Reading the edits to a minibinder against a sigma-24 subunit

The target is the RNA polymerase sigma-24 subunit, ECF subfamily, from Bacillota: MEQLVKQAKQGDKNSFTEIVLKIKDEAYKVAYCYLQNEQDSMDAVCSAVEKALLNIEQLKKPQYFKTWFIRITINESQKILRKNNKVINMDEEMQGAVTETHTEKQLDREDNIDLNNSLKDLHPQDRLIIHLKYYMGYTLDEIAGLVNLPEGTVRTRLYKNLKILRKKLEIKEVYNSG

The starting minibinder: NNLSEDQQVVALMLAGARLRRRGGPVDNDPDRLFRLFRVSYYRFRGTDPDEEGENMVSEEELLRLFRNAFRRFFRNAQ

Folding the sequences together gives this model.
């Protein structure tokens, strides 16, 4: 990885291609966790690849390429989400489409709640924080850098959401323990 | 000189980035994405997309490369 990144920084297109393709699927999952939409997630990753091509010379330490690329992906996902919220807030709140989806989840969820389905109910940034921590194994300090929040804020939000998720799972276990 | 299959996927990703800047996902016309793929293919290869000559790939071949790159990049994404 580090040697390929050094070569990519020097303009080697084969090396750039290889390092991007090694991370693209993880970057897609990060974007999807945040955006919950296939096309938007593909757009975030594609935009991140373009920015990486233009800016890889600015990466000072080649060993941090993955974290650096994930940060670009998160930033592009945030831009897409902000654009979508302007449009979605005007149309879907008035039309009730979100309500129908939400109602369907609630009716089915008590019998089928698991971690992945419970994550869909969280704020996009909180879904991302949980994904970075438990799927990708980032430390709280690394996550703080990735989402541009103080570490204490990341810790508080992560703990709060884990407590909520744990209560949902414990409620199901108590109910089913008979 | 021609892009490898993996480099074609990168060219597709660059085309997607350009499409988003111009009209975003809601204007996803397959012909428009293909035209941007052609531009991105030549730019990533290091060749002027408006240049004429024997270094140009036929439009039929570019379309085949485009379809293959799309299938390879996004297949099985969740």
């Amino acid at each position: 990885m580090e040697q390929l990144v050094k070569q990519a920084k020097q303009g080697d297109k084969n090396s750039f291609t290889e390092i991007v393709l090694k991370i693209k699927d993880e970057a897609y999952k990060v974007a999807y966790c945040y955006l919950q939409n296939e096309q938007d997630s593909m757009d975030a990753v594609c935009s991140a690849v373009e920015k990486a091509l233009l800016n890889i010379e600015q990466l000072k330490k080649p060993q941090y390429f993955k974290t650096w690329f994930i940060r670009i992906t998160i930033n592009e996902s945030q831009k897409i989400l902000r654009k979508n919220n302007k449009v979605i807030n005007m149309d879907e709140e008035m039309q009730g489409a979100v309500t129908e989806t939400h109602t369907e989840k609630q009716l089915d969820r008590e019998d089928n709640i698991d971690l992945n389905n419970s994550l869909k109910d969280l704020h996009p940034q909180d879904r991302l924080i949980i994904h970075l921590k438990y799927y990708m194994g980032y430390t709280l300090d690394e996550i703080a850098g990735l989402v541009n929040l103080p570490e204490g804020t990341v810790r508080t939000r992560l703990y709060k959401n884990l407590k909520i998720l744990r209560k949902k799972l414990e409620i199901k276990e108590v109910y089913n323990s008979g | 000189n021609n892009l490898s299959e993996d480099q074609q996927v990168v060219a597709l990703m660059l085309a997607g980035a350009r499409l988003r800047r111009r009209g975003g996902p809601v204007d996803n016309d397959p012909d428009r994405l293909f035209r941007l793929f052609r531009v991105s293919y030549y730019r990533f290869r290091g060749t002027d997309p408006d240049e004429e000559g024997e270094n140009m790939v036929s439009e039929e071949e570019l379309l085949r490369l485009f379809r293959n790159a799309f299938r390879r990049f996004f297949r099985n994404a969740q």

Every structure and effect described here comes from computational prediction, and none has been measured.

Step 1. What does M13N+F73Y do to the starting binder, our first template?

Result: The pair is expected to hurt badly. Binder M13 lies against target C46 and V49, and binder F73 against that same cysteine. The variant has no reliable placement on the target, perhaps because both edits bring polar groups to a nonpolar patch.

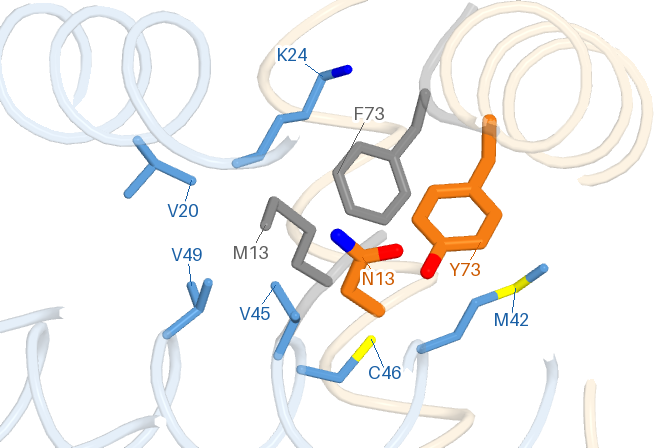
M13N+F73Y near target M42, C46 and V49, with old side chains gray, new ones orange and target residues blue. The close-ups each come from a single predicted structure, whose polar contacts are dashed; the text follows the consensus of the predictions, so the two can differ.

Step 2. How does the binder take D6F+R20P?

Result: This is expected to hurt severely. In the template, D6 rests on target L21, and R20 on target D43 and I80. No dependable complex emerges. Proline may disrupt the binder's first helix, though its effect is not isolated.

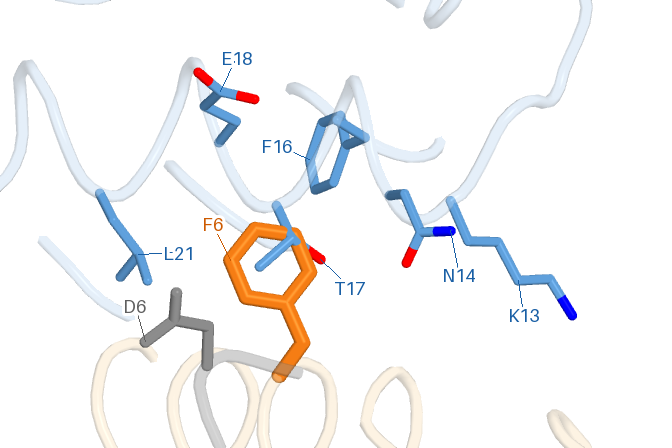
D6F, overlaid on the earlier pose, near target T17 and L21.

Step 3. What about F73L alone?

Result: It is expected to help, and the variant becomes the template. This residue in the binder's third helix trades contact with target C46 for target M42. Leucine stays hydrophobic and may fit here more easily than a rigid ring.

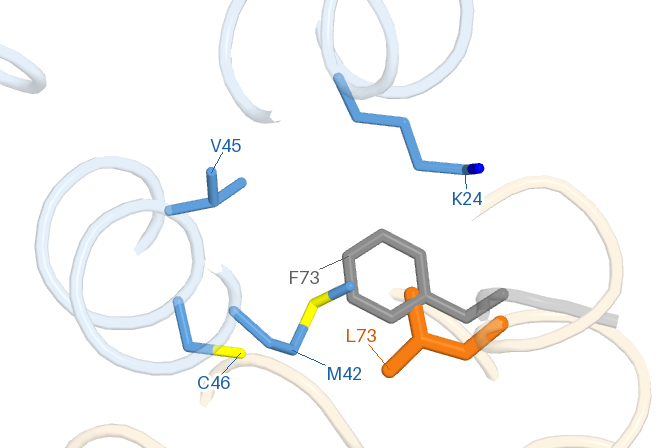
F73L beside target M42, V45 and C46.

Step 4. Does A77T, in the binder's tail, matter?

Result: No real change is expected, so the template keeps alanine. Alanine touches target Y28 while threonine finds no lasting partner, which suggests that this contact is dispensable.

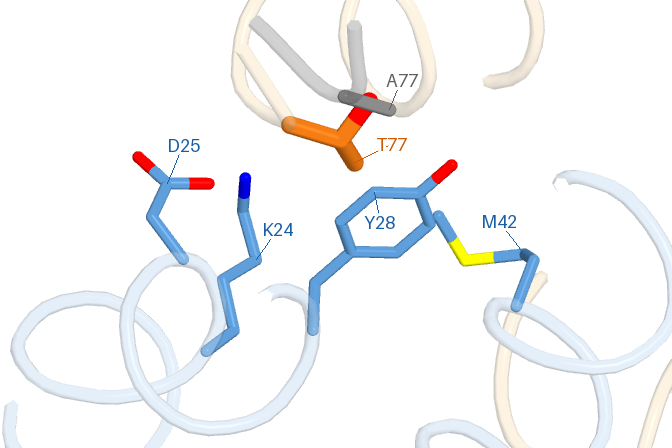
A77T near target D25 and Y28.

Step 5. What follows from V10E+F74R+A77L?

Result: Together they are expected to hurt greatly. Binder V10 normally meets target T17 and L21, while binder F74 and A77 meet target M42 and Y28, respectively. The variant cannot be placed with confidence, plausibly because charges now face largely nonpolar surfaces.

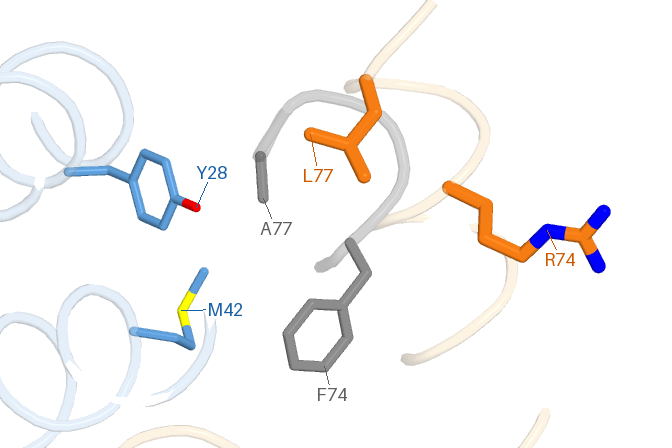
F74R+A77L, overlaid on the earlier pose, near target Y28 and M42.

Step 6. How does A17V+V26T+N76P fare?

Result: The set is expected to hurt sharply. Binder A17 sits against target E50, while binder loop residues V26 and N76 only graze target D40 and D25. The modelled arrangement becomes uncertain. Crowding at position 17 is one possible cause, but the loop edits could contribute.

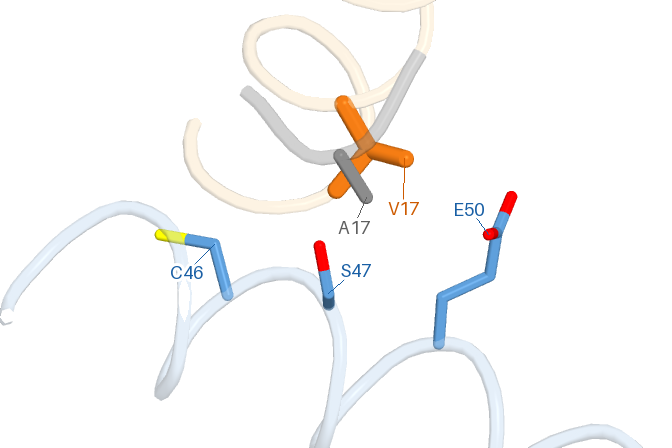
A17V facing target C46, S47 and E50.

Step 7. What does G46V do in a binder loop?

Result: It is expected to hurt, so glycine stays. Neither residue holds a steady contact with the target, leaving the outcome unexplained by the interface. The loop may need a backbone shape that glycine adopts more readily.

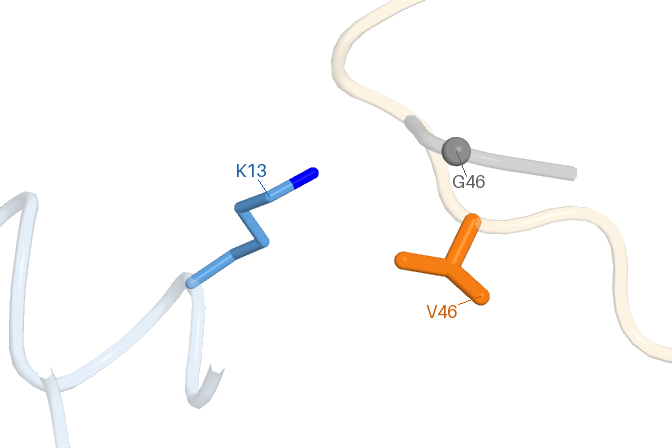
G46V near target K13.

Step 8. What happens with L14F in the first helix?

Result: Expect this edit to hurt a great deal. Leucine nestles against target V49, E50 and L53, and phenylalanine loses V49. Binder A17 gains target C46, but binder F44 leaves target F16. The larger ring may shift how the binder sits.

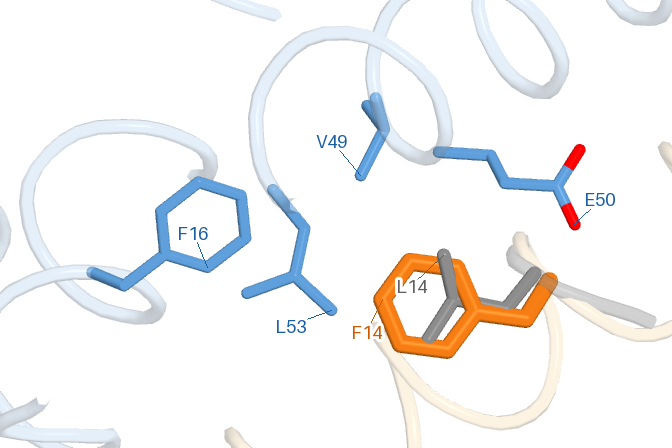
L14F among target F16, V49, E50 and L53.

Step 9. And G16T, further along that helix?

Result: This edit is expected to help and enters the template. Glycine only skims target C46, whereas threonine packs against it, as binder A17 now does too. The added side chain probably fills a small gap.

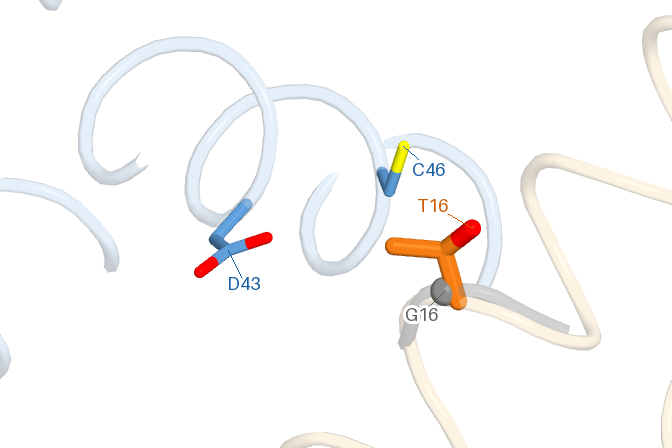
G16T beside target D43 and C46.

Step 10. Where does V10F+L73H lead?

Result: These edits are expected to hurt badly. The template sets V10 against target T17 and L21, and L73 against target M42, but the variant has no trustworthy pose. Extra bulk at 10, polarity at 73, or both could be responsible.

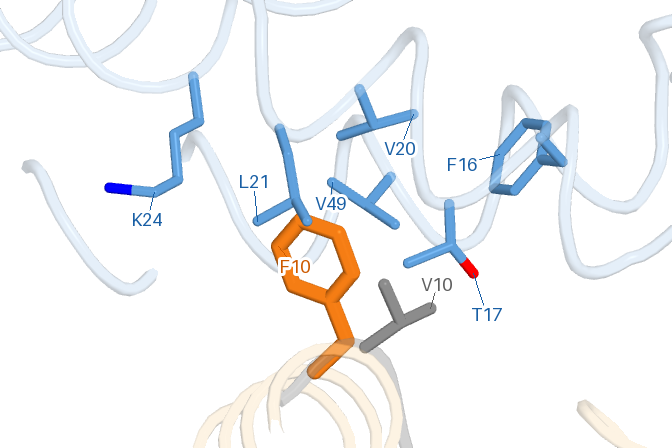
V10F near target F16, T17, V20 and L21.

Step 11. What is the effect of D6E+M13S+F44K?

Result: The combination is expected to hurt severely. Binder D6 touches target L21, and binder M13 spans target K24, C46 and V49. F44, in the binder's second helix, lies against target K13, F16 and L53 and makes a backbone hydrogen bond with K13. No convincing complex remains, possibly because large hydrophobic side chains give way to polar ones.

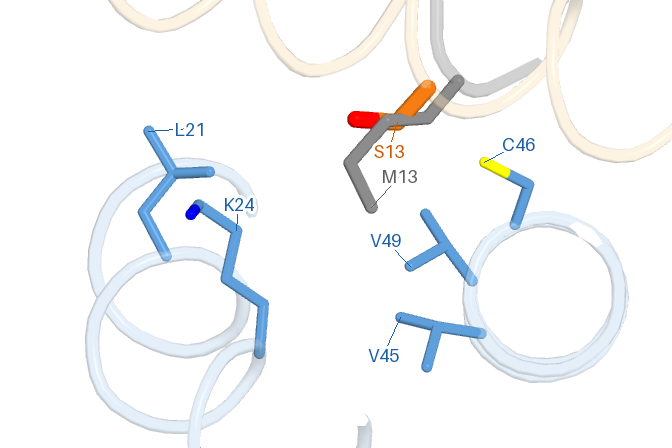
M13S, overlaid on the earlier pose, near target K24, C46 and V49.

Step 12. How do the loop edits D27E+Q78Y compare?

Result: They are expected to make little difference and are not kept. Binder position 27 loosens its contact with target Q39, and position 78 loses a faint touch on target E38. Both contacts appear peripheral.

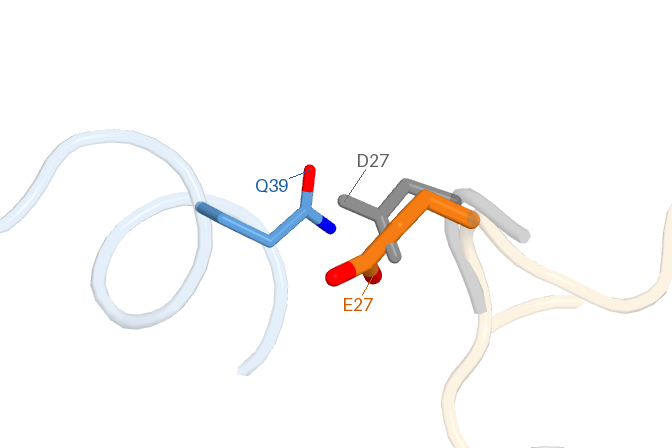
D27E next to target Q39.

Step 13. What comes of A11V+R18A+L65A?

Result: The trio is expected to help, and all are carried forward. None of the old residues has a steady target partner, and of the new ones only A18 brushes target E50. Elsewhere, binder V9 gains target L21 and binder V10 gains target F16 and V20, while binder F44 loses target L53. The first helix may seat better, though no single edit can be credited.

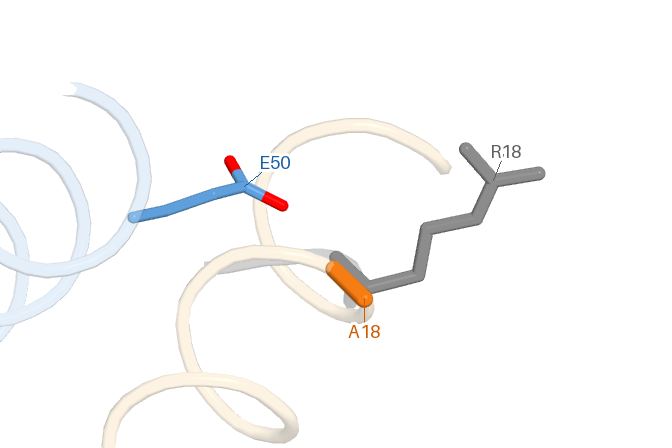
R18A near target E50.

Step 14. Does R22A change anything?

Result: It is expected neither to help nor to hurt, and the template keeps arginine. This first-helix position makes no lasting target contact with either side chain.

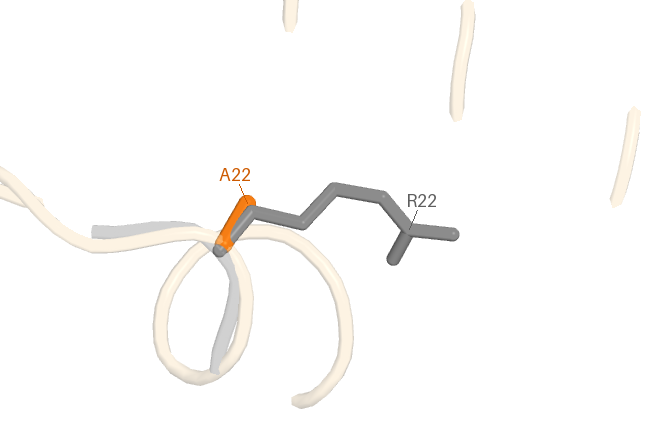
R22A, with no target residue close enough to draw.

Step 15. What about V9W+F74W+A77N?

Result: Expect them to hurt greatly. Binder W9 keeps target L21 and adds K24, binder W74 keeps target M42, and position 77 stays free. However, binder V10, A17 and F44 lose target L21, C46 and F16, respectively. The bulky rings may prop the surfaces apart.

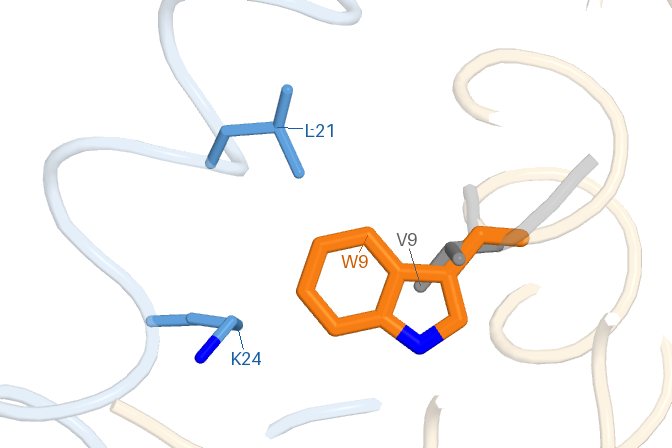
V9W beside target L21 and K24.

Step 16. How does the binder respond to D6H+V10S+F44Q?

Result: This set is expected to hurt heavily. In the template, D6 meets target L21, V10 fits among target F16, T17, V20 and L21, and F44 covers target K13 and F16. The variant's placement is unreliable, probably reflecting lost hydrophobic packing, although the edits cannot be separated.

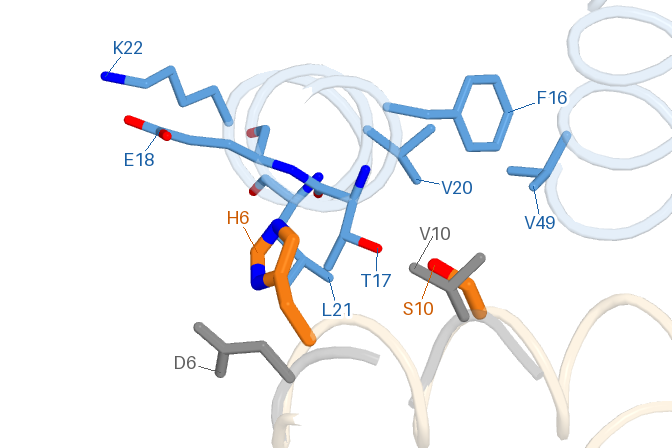
D6H+V10S, overlaid on the earlier pose, near target F16, T17, V20 and L21.

Step 17. What do the loop edits P25S+R75P bring?

Result: They are expected to help, and both join the template. Neither position engages the target steadily before or after, so contacts do not explain the gain.

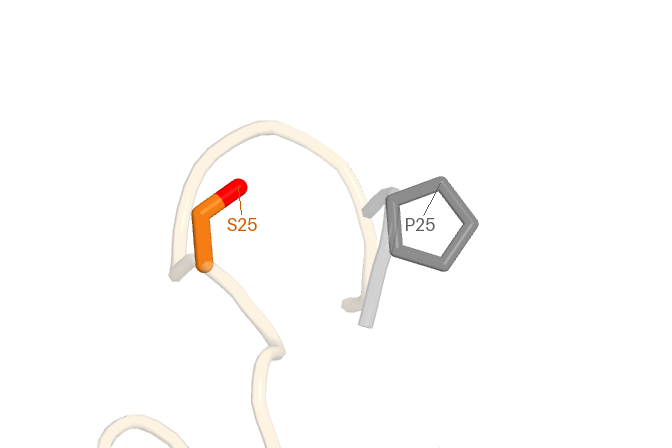
P25S, with the old binder overlaid on the new pose and no target residue close enough to draw.

Step 18. What does R21N do?

Result: The expected effect is about neutral, and arginine stays. Its salt bridge with target E50 becomes a hydrogen bond from asparagine, while binder F44 loses its backbone hydrogen bond with target K13. A neutral polar partner seems sufficient for target E50.

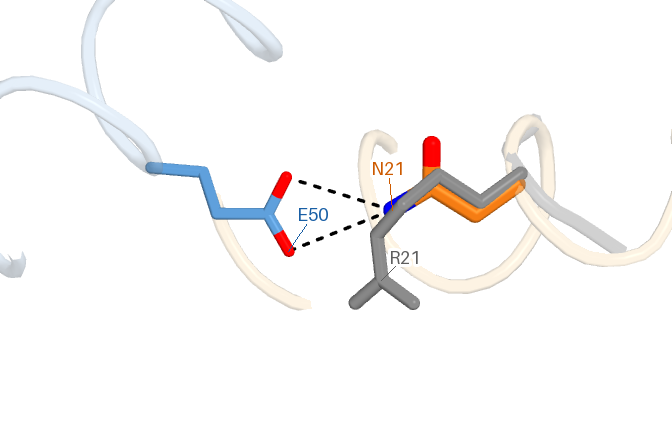
R21N facing target E50.

The best design overall is the template from step 17, carrying A11V+G16T+R18A+P25S+L65A+F73L+R75P. It has a confidently modelled interface and is predicted to do far better than the start.

Its sequence: NNLSEDQQVVVLMLATAALRRRGGSVDNDPDRLFRLFRVSYYRFRGTDPDEEGENMVSEEELLRAFRNAFRRLFPNAQ

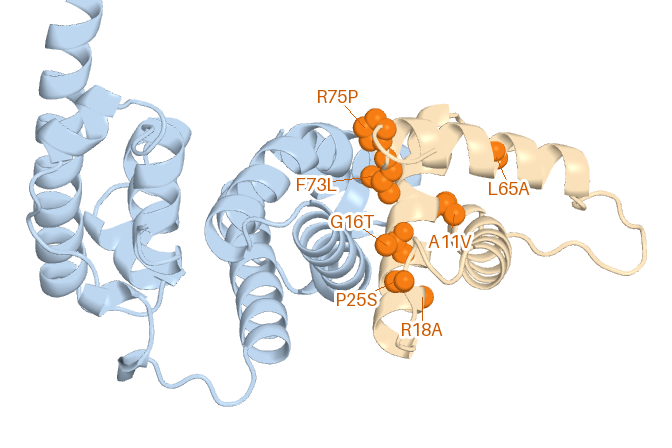
The final complex, with the target pale blue, the binder pale orange and side chains that differ from the start as orange spheres.

The predictions favor a binder whose first helix lays closely fitted hydrophobic side chains against the target's helices. Binder V10 meets target F16, T17, V20 and L21; binder M13 meets target K24, C46 and V49; and binder L14 meets target V49, E50 and L53. Small residues, binder T16 and A17, cover target C46, with threonine preferred over glycine at 16. On the flanks, the binder's aromatic F44 lies on target K13 and F16, and its L73 and F74 lie on target M42, with leucine preferred over phenylalanine at 73.

Polar contacts border this core. Binder Q7 hydrogen bonds with target N14, binder R20 forms salt bridges with target D40 and D43, and either arginine or asparagine at binder position 21 suits target E50.

The predictions disfavor phenylalanine at binder position 14 and valine in place of glycine at 46. With less certainty, since these edits come in groups, they also argue against polar or charged residues at 10, 13, 44, 73 and 74, extra bulk at 9, 10, 17 and 74, and proline within the first helix.